The target was an SCP2 domain-containing protein from Actinomycetota.

Target sequence: MQIAYLSADWLAEAASDLSKVVIDPPIDGPPLALDTIVTGDGDPIRFRYMFSGAHVSLVDPEAPVGEEVSVVRITQSRSVATAVASGERSAQEAFLTNDIQLGGEVTRLIQLADLLQQVGDALAPLRARTAF

Starting minibinder sequence: SESLEEKIDKVISLFKELIEAAKSSSFTVDDLKEYMRKILEEAKKFTPEELEIFKEFLKNSDDPIIKKIYNLARFLILKN

Structure prediction before any mutation:
Amino acid sequence: MQIAYLSADWLAEAASDLSKVVIDPPIDGPPLALDTIVTGDGDPIRFRYMFSGAHVSLVDPEAPVGEEVSVVRITQSRSVATAVASGERSAQEAFLTNDIQLGGEVTRLIQLADLLQQVGDALAPLRARTAF
Amino acid sequence: SESLEEKIDKVISLFKELIEAAKSSSFTVDDLKEYMRKILEEAKKFTPEELEIFKEFLKNSDDPIIKKIYNLARFLILKN
């Protein structure tokens, strides 16, 4: 049975899978929030990863963050997000052509790349069950 | 043409430079893109067999900096 990409059910499954992950090595420095914004014809889809120590979770994107939390923002269209997540398009190509836009705490971007690889690895079983 | 060892050394050196540059408060998204372009250009010089050898070298190291490079390389060059 397949789950629609970025649906409420998909995000619930992702949150469950991420709760089991141990980030190795743990993050260096303060907690890192990754705000993900997927734009489309209607209201954008927003979700937030929170990285703290060796832990990652999906948290309420509308909740205030603490002053010590670094925030990095990713913005992309629904079509770009789908193409990258399905493997039809490379994330680095999309980033280099500005189809993925990064903002926020730029000093955390190298650590974020490492973290995103680990998140991607952890979500591979869910991706295999995802309708893109 | 370059030996595989020389190609590996160049790519590792670029990743090390990127990691160090990103510690500076003056590091920008454009700096990141420039390092990514350089790394991708050097990675194009590898055959698929050479990329697999490089992947195994990175994967099997106990060195913390090489472990960081492995995850970055999987994100940037090994999972296109």
């Amino acid at each position: 049975m397949q789950i629609a990409y970025l649906s409420a059910d998909w995000l619930a499954e992702a949150a469950s899978d991420l709760s089991k992950v141990v980030i190795d090595p743990p993050i260096d420095g303060p907690p890192l929030a990754l705000d993900t914004i997927v734009t489309g014809d209607g209201d954008p889809i927003r979700f937030r990863y929170m990285f703290s120590g060796a832990h990652v979770s999906l948290v309420d994107p509308e909740a205030p963050v603490g002053e010590e939390v670094s925030v990095v923002r990713i913005t992309q269209s629904r079509s770009v997000a789908t193409a990258v997540a399905s493997g039809e398009r490379s994330a680095q190509e999309a980033f280099l052509t500005n189809d993925i836009q990064l903002g926020g705490e730029v000093t955390r971007l190298i650590q974020l790349a490492d973290l995103l690889q680990q998140v991607g690895d952890a979500l591979a079983p869910l991706r295999a069950r995802t309708a893109f | 043409s370059e030996s595989l060892e020389e190609k590996i050394d160049k790519v590792i050196s670029l990743f090390k430079e990127l990691i160090e540059a990103a510690k500076s408060s003056s590091f920008t998204v454009d700096d990141l893109k420039e390092y990514m372009r350089k790394i991708l250009e050097e990675a194009k010089k590898f055959t698929p067999e050479e990329l697999e050898i490089f992947k195994e070298f990175l994967k099997n190291s106990d060195d913390p900096i090489i472990k960081k490079i492995y995850n970055l390389a999987r994100f940037l060059i090994l999972k296109n």

All structures and changes in binding reported here were predicted, not measured.

With S24T+K33V present in trial 1, the binder's predicted hold on the target loosened greatly. In the starting design, the initial baseline, K33 lay against target F95 and L96 and hydrogen-bonded to N98, while S24 only grazed target T107. The variant could not be placed reliably on the target. Valine may have been too short and apolar to replace the lysine, although that change was not isolated.

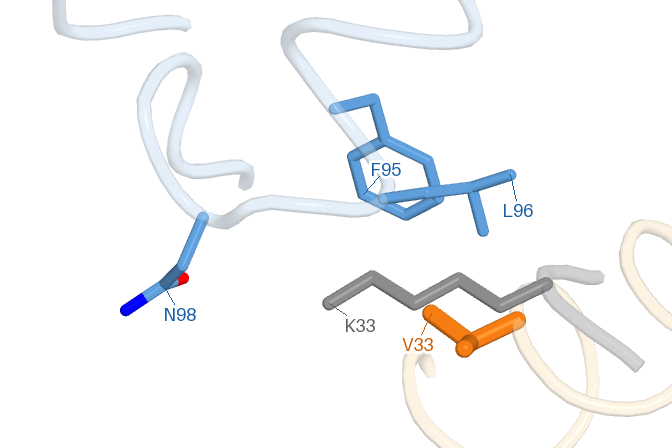
K33V beside target F95, L96 and N98, with the old side chain gray, the new one orange and target residues blue. Each close-up shows one of several predicted models, with close polar atoms joined by dashes; the discussion ignores those that don't recur across predictions.

Checked in silico, F27Y+L32W+N71T+L72V looked like a large downgrade in trial 2. In the baseline, binder L32 contacted target F95 and L109, binder L72 met target I110, and binder N71 met target D114. No dependable pose emerged for the variant. Tryptophan may have crowded the hydrophobic patch occupied by L32.

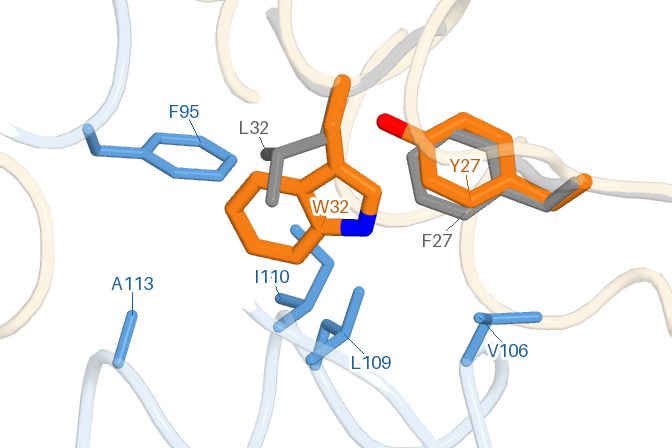
L32W+F27Y laid onto the earlier design's pose, near target F95, V106, L109 and I110.

In trial 3, the predicted outcome of F27E+L32Y for target engagement was a large loss. The binding mode was again unresolved. Another aromatic residue at binder position 32 was consistent with crowding, but a charge at position 27, which had skimmed target V106, could also have contributed. The starting design remained the baseline.

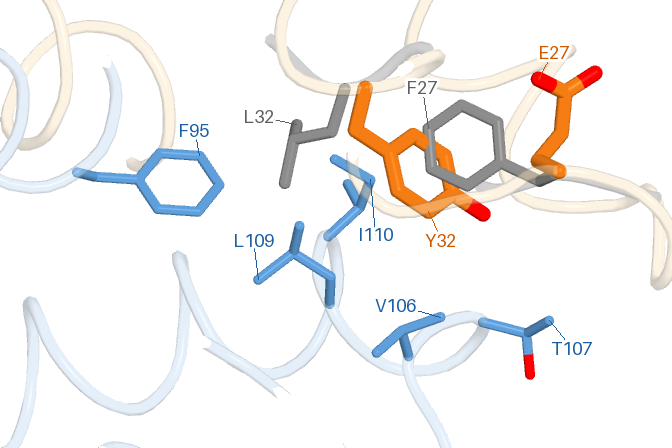
L32Y+F27E with target F95, V106, T107, L109 and I110.

Given E34S+R74N in trial 4, predicted binding rose. Binder position 34 had no persistent target contact with either residue. R74 had rested on target Q117 and formed a salt bridge with D121, whereas N74 merely brushed Q117. Binder V29 gained a contact with target V106, but the contacts did not clearly explain the improvement. The salt bridge appeared dispensable, and both changes entered the baseline.

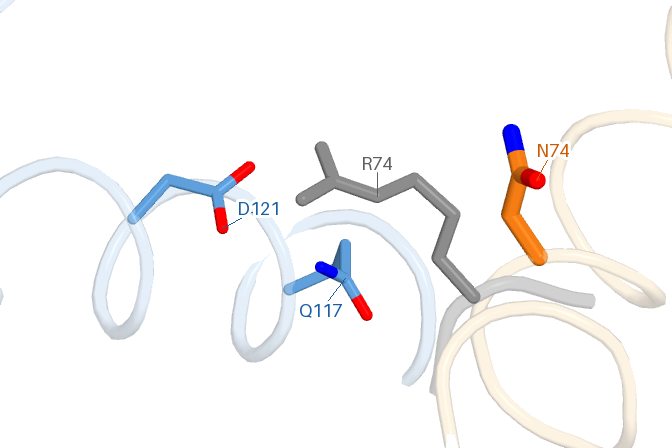
R74N with target Q117 and D121.

The binding prediction for F27L+N71S+K79I in trial 5 was a gain. The pose shifted, and I79, unlike the lysine before it, engaged the target, packing against I74 and L116 and forming a backbone hydrogen bond with Y49. Binder L27 made a backbone hydrogen bond with target T107, and binder S71 stayed against target D114. Binder A22 and K68 gained hydrogen bonds with target Q111, binder L32 moved from target L109 to I110, and binder M36 lost target Q92 and L96. Isoleucine plausibly suited its hydrophobic neighbours better than lysine, though no change was isolated. All three were carried forward.

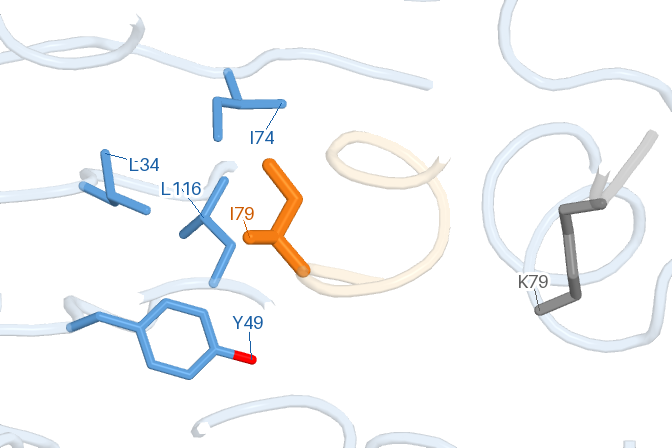
K79I with target L34, Y49, I74 and L116, the old binder laid onto the new pose.

For T28V+L32E+S71Y in trial 6, the computed effect on binding was a large decrease. The variant had no trustworthy pose. Binder L32 had sat against target F95 and I110, where burying a carboxylate would probably be costly, and tyrosine may have been too bulky beside target D114.

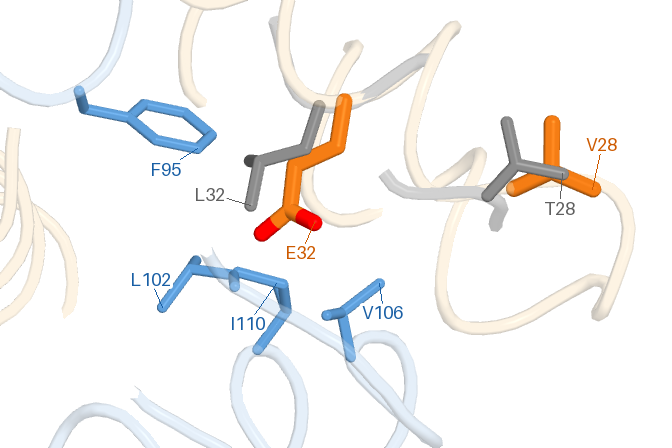
L32E+T28V laid onto the earlier design's pose, near target F95, L102, V106 and I110.

With I77H+N80L in trial 7, the modelled hold on the target loosened. The binder's terminal N80 had hydrogen-bonded to target Q76, made a backbone hydrogen bond with Y5 and touched V84 and A85. L80 kept no stable contact, suggesting that the polar amide helped to seat the chain end. Binder position 77 remained marginal as histidine, and binder A73 lost its backbone hydrogen bond with target Q92.

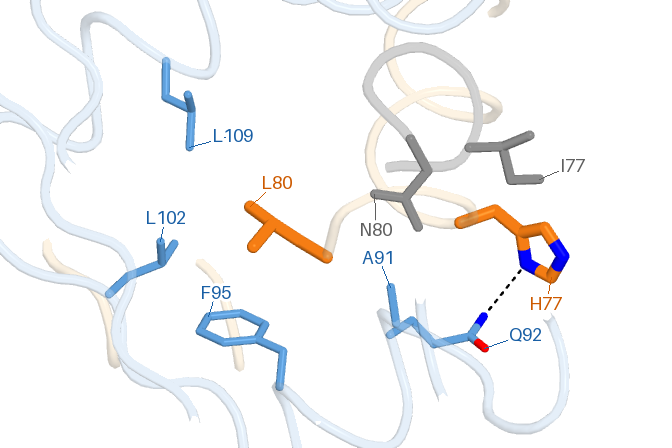
N80L+I77H with target A91, Q92 and F95, the old binder laid onto the new pose.

Evaluated computationally in trial 8, L32Q+K68E appeared to be a severe downgrade. No reliable complex was obtained. Glutamine put a polar group where leucine had covered target F95 and I110, and glutamate could not donate the hydrogen bond that K68 had made to the backbone of target Q111. Either might have accounted for the result.

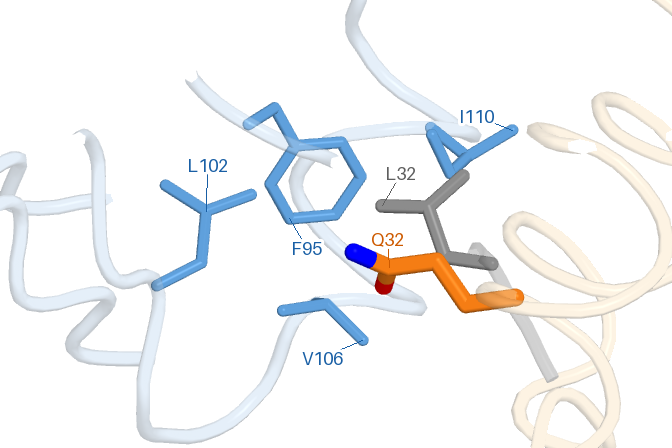
L32Q laid onto the earlier design's pose, near target F95, L102, V106 and I110.

The computed result of V29E+I79V+N80L in trial 9 was a large loss of engagement. Binder E29 kept target F95 and L102 and hydrogen-bonded to the L102 backbone, but gave up V106. Binder V79 lost the contacts that isoleucine had made, while L80 settled on target I74 without the hydrogen bonds of N80. Poorer anchoring of the binder's C-terminus was a likely contributor.

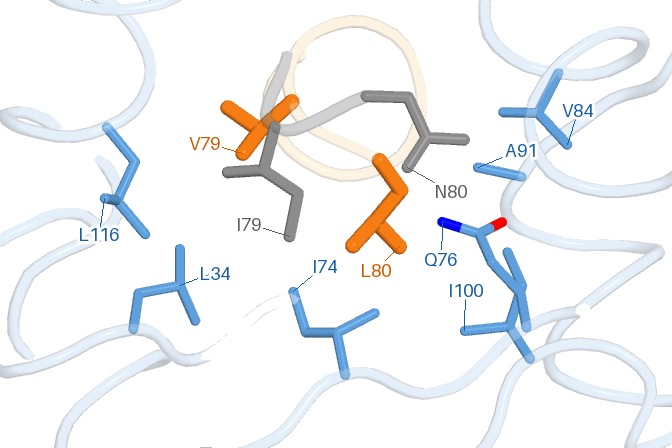
N80L+I79V with target I74, Q76, V84 and L116.

Given A22H+I79V in trial 10, predicted binding dropped sharply. In a shifted pose, binder H22 kept target I110 and hydrogen-bonded to the T107 backbone, but the bond to Q111 disappeared, as did that between binder L27 and target T107. V79 again had no lasting contact. Histidine may have displaced the first helix, and valine may have lacked the reach of isoleucine.

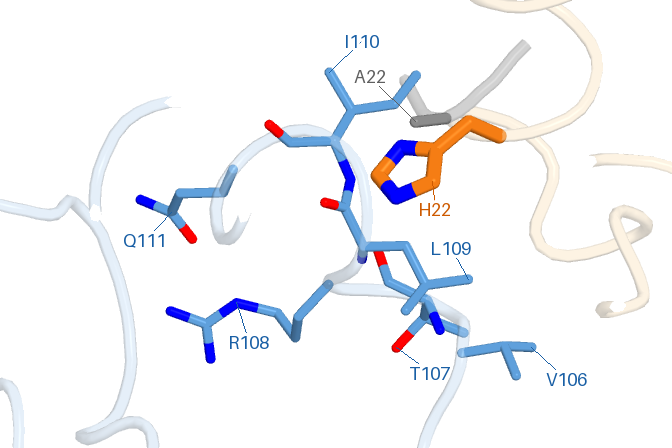
A22H with target T107, I110 and Q111.

The binding prediction for K68Y+Y70S+I77R in trial 11 was a large loss. Binder Y68 still hydrogen-bonded to the target backbone, at I110 and Q111, but binder S70 lost the tyrosine's contact with target Q117, and binder R77 reached target Q92. The backbone hydrogen bonds of binder A22 and L27 were also lost, so the disturbance extended beyond the changed sites.

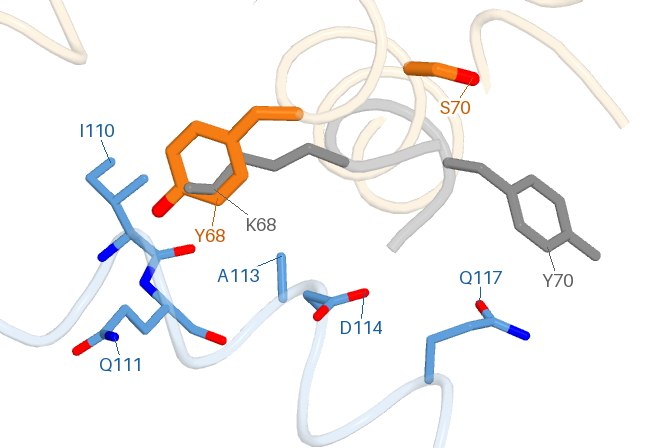
K68Y+Y70S with target I110, Q111 and Q117.

For R37Q+L40Y+L72V+L78N in trial 12, the computed effect on binding was an increase. Binder L78 had contacted only target L116, whereas N78 also met Q117 and G120 and hydrogen-bonded to Q117, suggesting that an amide suited this partly polar helix face. Binder Y40 rested on target L96, which leucine had only grazed, and Q37 and V72 preserved the earlier contacts. Binder K68 added a hydrogen bond to the backbone of target I110, though binder V29 and K33 each lost some packing. Credit could not be divided among the four changes, which all joined the baseline.

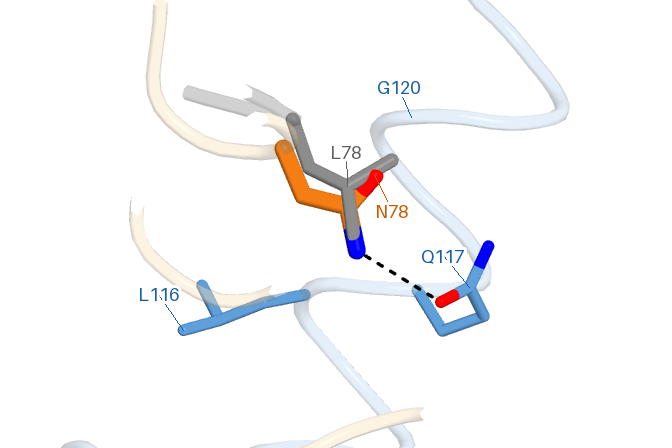
L78N with target L116, Q117 and G120.

With L32F+F75Y+N78D in trial 13, the predicted hold weakened greatly. Binder F32 stayed on the hydrophobic patch around target F95, but Y75 left target L102, L109 and I110 for Q92, A113 and L116. Binder D78 kept none of the asparagine's contacts. The added hydroxyl may have been unwelcome in an apolar site, and aspartate lacked the amide's hydrogen-bond donor.

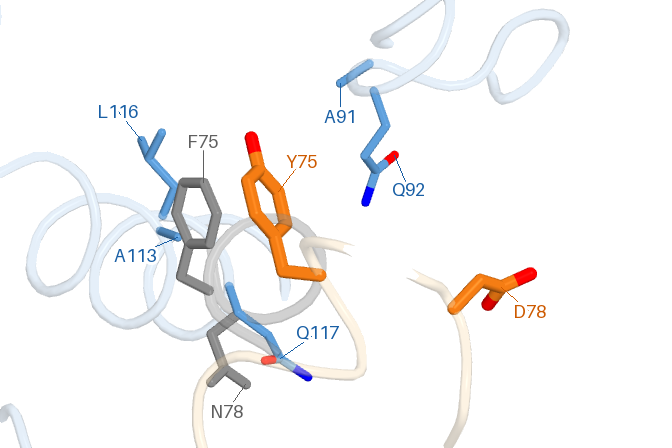
F75Y+N78D with target Q92, A113, L116 and Q117, the old binder laid onto the new pose.

Modelled in trial 14, L27Q+V29N+Y40L+I79Y looked like a major downgrade. The variant could not be positioned with confidence, leaving the cause uncertain. In the baseline, binder V29 touched target V106 and binder I79 lay among target L34, I74 and L116. A polar residue at the former site and a bulky ring at the latter could each have disrupted packing.

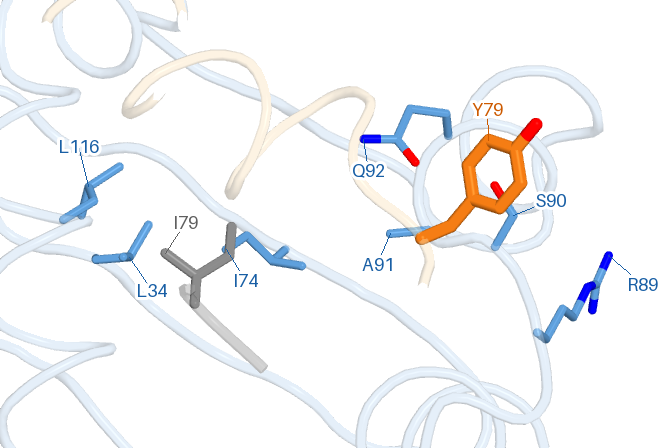
I79Y laid onto the earlier design's pose, near target L34, I74 and L116.

In trial 15, the expected outcome of Y40S+S71N for engagement was a large loss. The pose shifted, with binder S40 bonding to the backbone of target T97 instead of covering L96. Binder N71 kept a hydrogen bond to target D114 and added a backbone one with Q117, but binder L18 and A22 both came off target I110. The new polar contacts apparently did not make up for the lost packing.

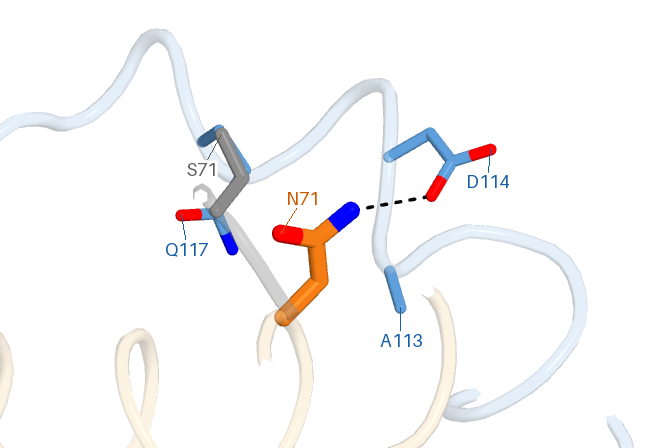
S71N with target A113, D114 and Q117.

Given A73S+I77T in trial 16, predicted binding rose. Local contacts offered little explanation, since S73 kept the backbone hydrogen bond with target Q92 and T77 still only skimmed target A91 and R127. Elsewhere, binder Y40 reached target E93 and binder N74 hydrogen-bonded to target Q117, while binder F75 lost target L102. The benefit may have been indirect, and both changes were retained.

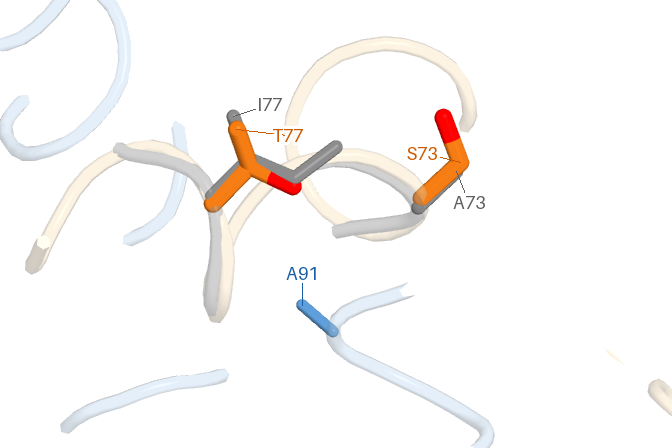
I77T+A73S with target A91.

The binding prediction for S26F+Y40W+K68V+I79V in trial 17 was a heavy loss. Binder W40 spread over more of the target, adding S90 and Q92, while F26 found no stable partner. Binder V68 gave up the hydrogen bonds to the target's I110 and Q111 backbone, and binder V79 kept target I74 but not L116. These losses, with those of the backbone bonds at binder A22 and L27, probably outweighed the broader aromatic contact.

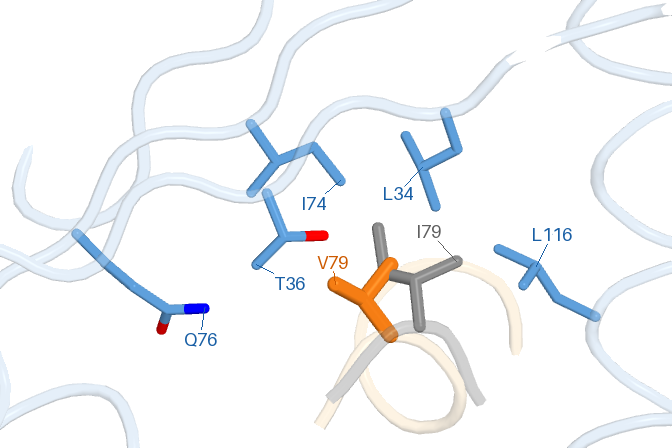
I79V with target L34, I74 and L116.

For M36T+T77L in trial 18, computed binding showed a large decrease. Binder T36 touched target Q92 and L96 as well as F95, and binder L77 also met Q92. However, binder Y40, F75 and L76 lost target E93, I110 and A91, respectively. Like histidine and arginine earlier, leucine at position 77 approached Q92 in a variant predicted to bind less well, although none of these changes was tested alone.

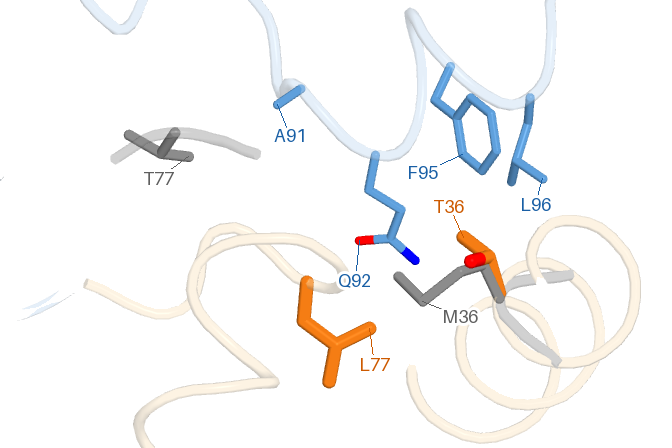
M36T+T77L with target A91, Q92, F95 and L96.

With L32M+K68E+N78I in trial 19, the modelled hold loosened greatly. Binder M32 preserved the leucine's contacts and added target L102, but E68 disengaged from the target. Binder I78 stayed against target L116 and Q117 and gained a backbone hydrogen bond with R127, while the hydrogen bonds from binder positions 74 and 78 to Q117 vanished. The missing polar contacts seemed a likelier cause than the methionine.

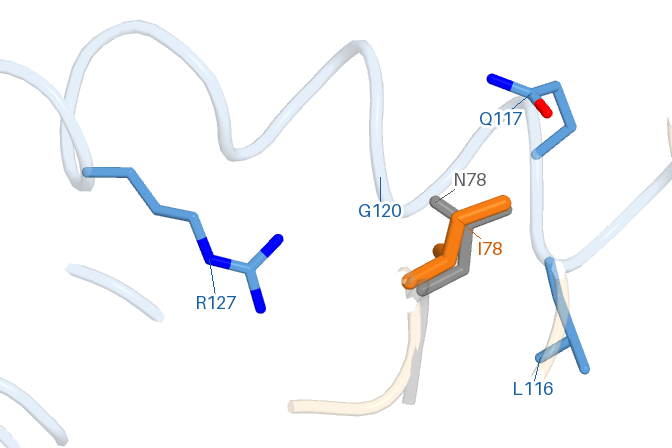
N78I with target L116, Q117, G120 and R127.

The best design was the baseline established in trial 16. It carried F27L+E34S+R37Q+L40Y+N71S+L72V+A73S+R74N+I77T+L78N+K79I, had a confidently modelled interface and was predicted to bind far better than the starting design.

Final sequence: SESLEEKIDKVISLFKELIEAAKSSSLTVDDLKSYMQKIYEEAKKFTPEELEIFKEFLKNSDDPIIKKIYSVSNFLTNIN

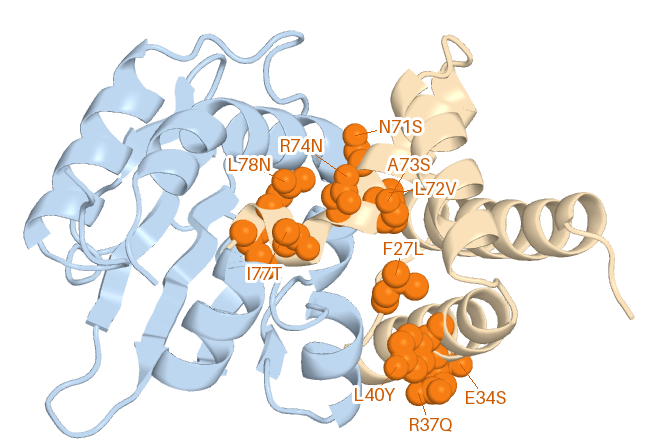
The whole final complex, with the target pale blue, the binder pale orange and side chains that differ from the start as orange spheres.

Overall, the predictions favored a binder that covered the target's hydrophobic surface at F95, L102, V106, L109 and I110 with apolar side chains, here L18, A22, V29, L32, M36, V72, F75 and L76. Binder Y40 extended this cover to target L96, and isoleucine at binder position 79 reached target I74 and L116. Around this core they favored hydrogen-bonding residues: K33 for target N98, K68 for the target's I110 and Q111 backbone, a small S71 for target D114, N74 and N78 for target Q117, and N80 for target Q76. Backbone hydrogen bonds at binder A22, L27 and S73 completed the rim.

The predictions disfavored variants with aromatic, polar or charged residues at binder position 32, valine or tyrosine at 79, or any tested replacement of K68, N78 or N80. The same held for histidine at 22, tyrosine at 75, and histidine, arginine or leucine at 77. Because every trial combined changes, these preferences were inferences, firmest where they recurred. New contacts were generally a poor trade when they came at the expense of established packing and hydrogen bonds around target I110 and Q111.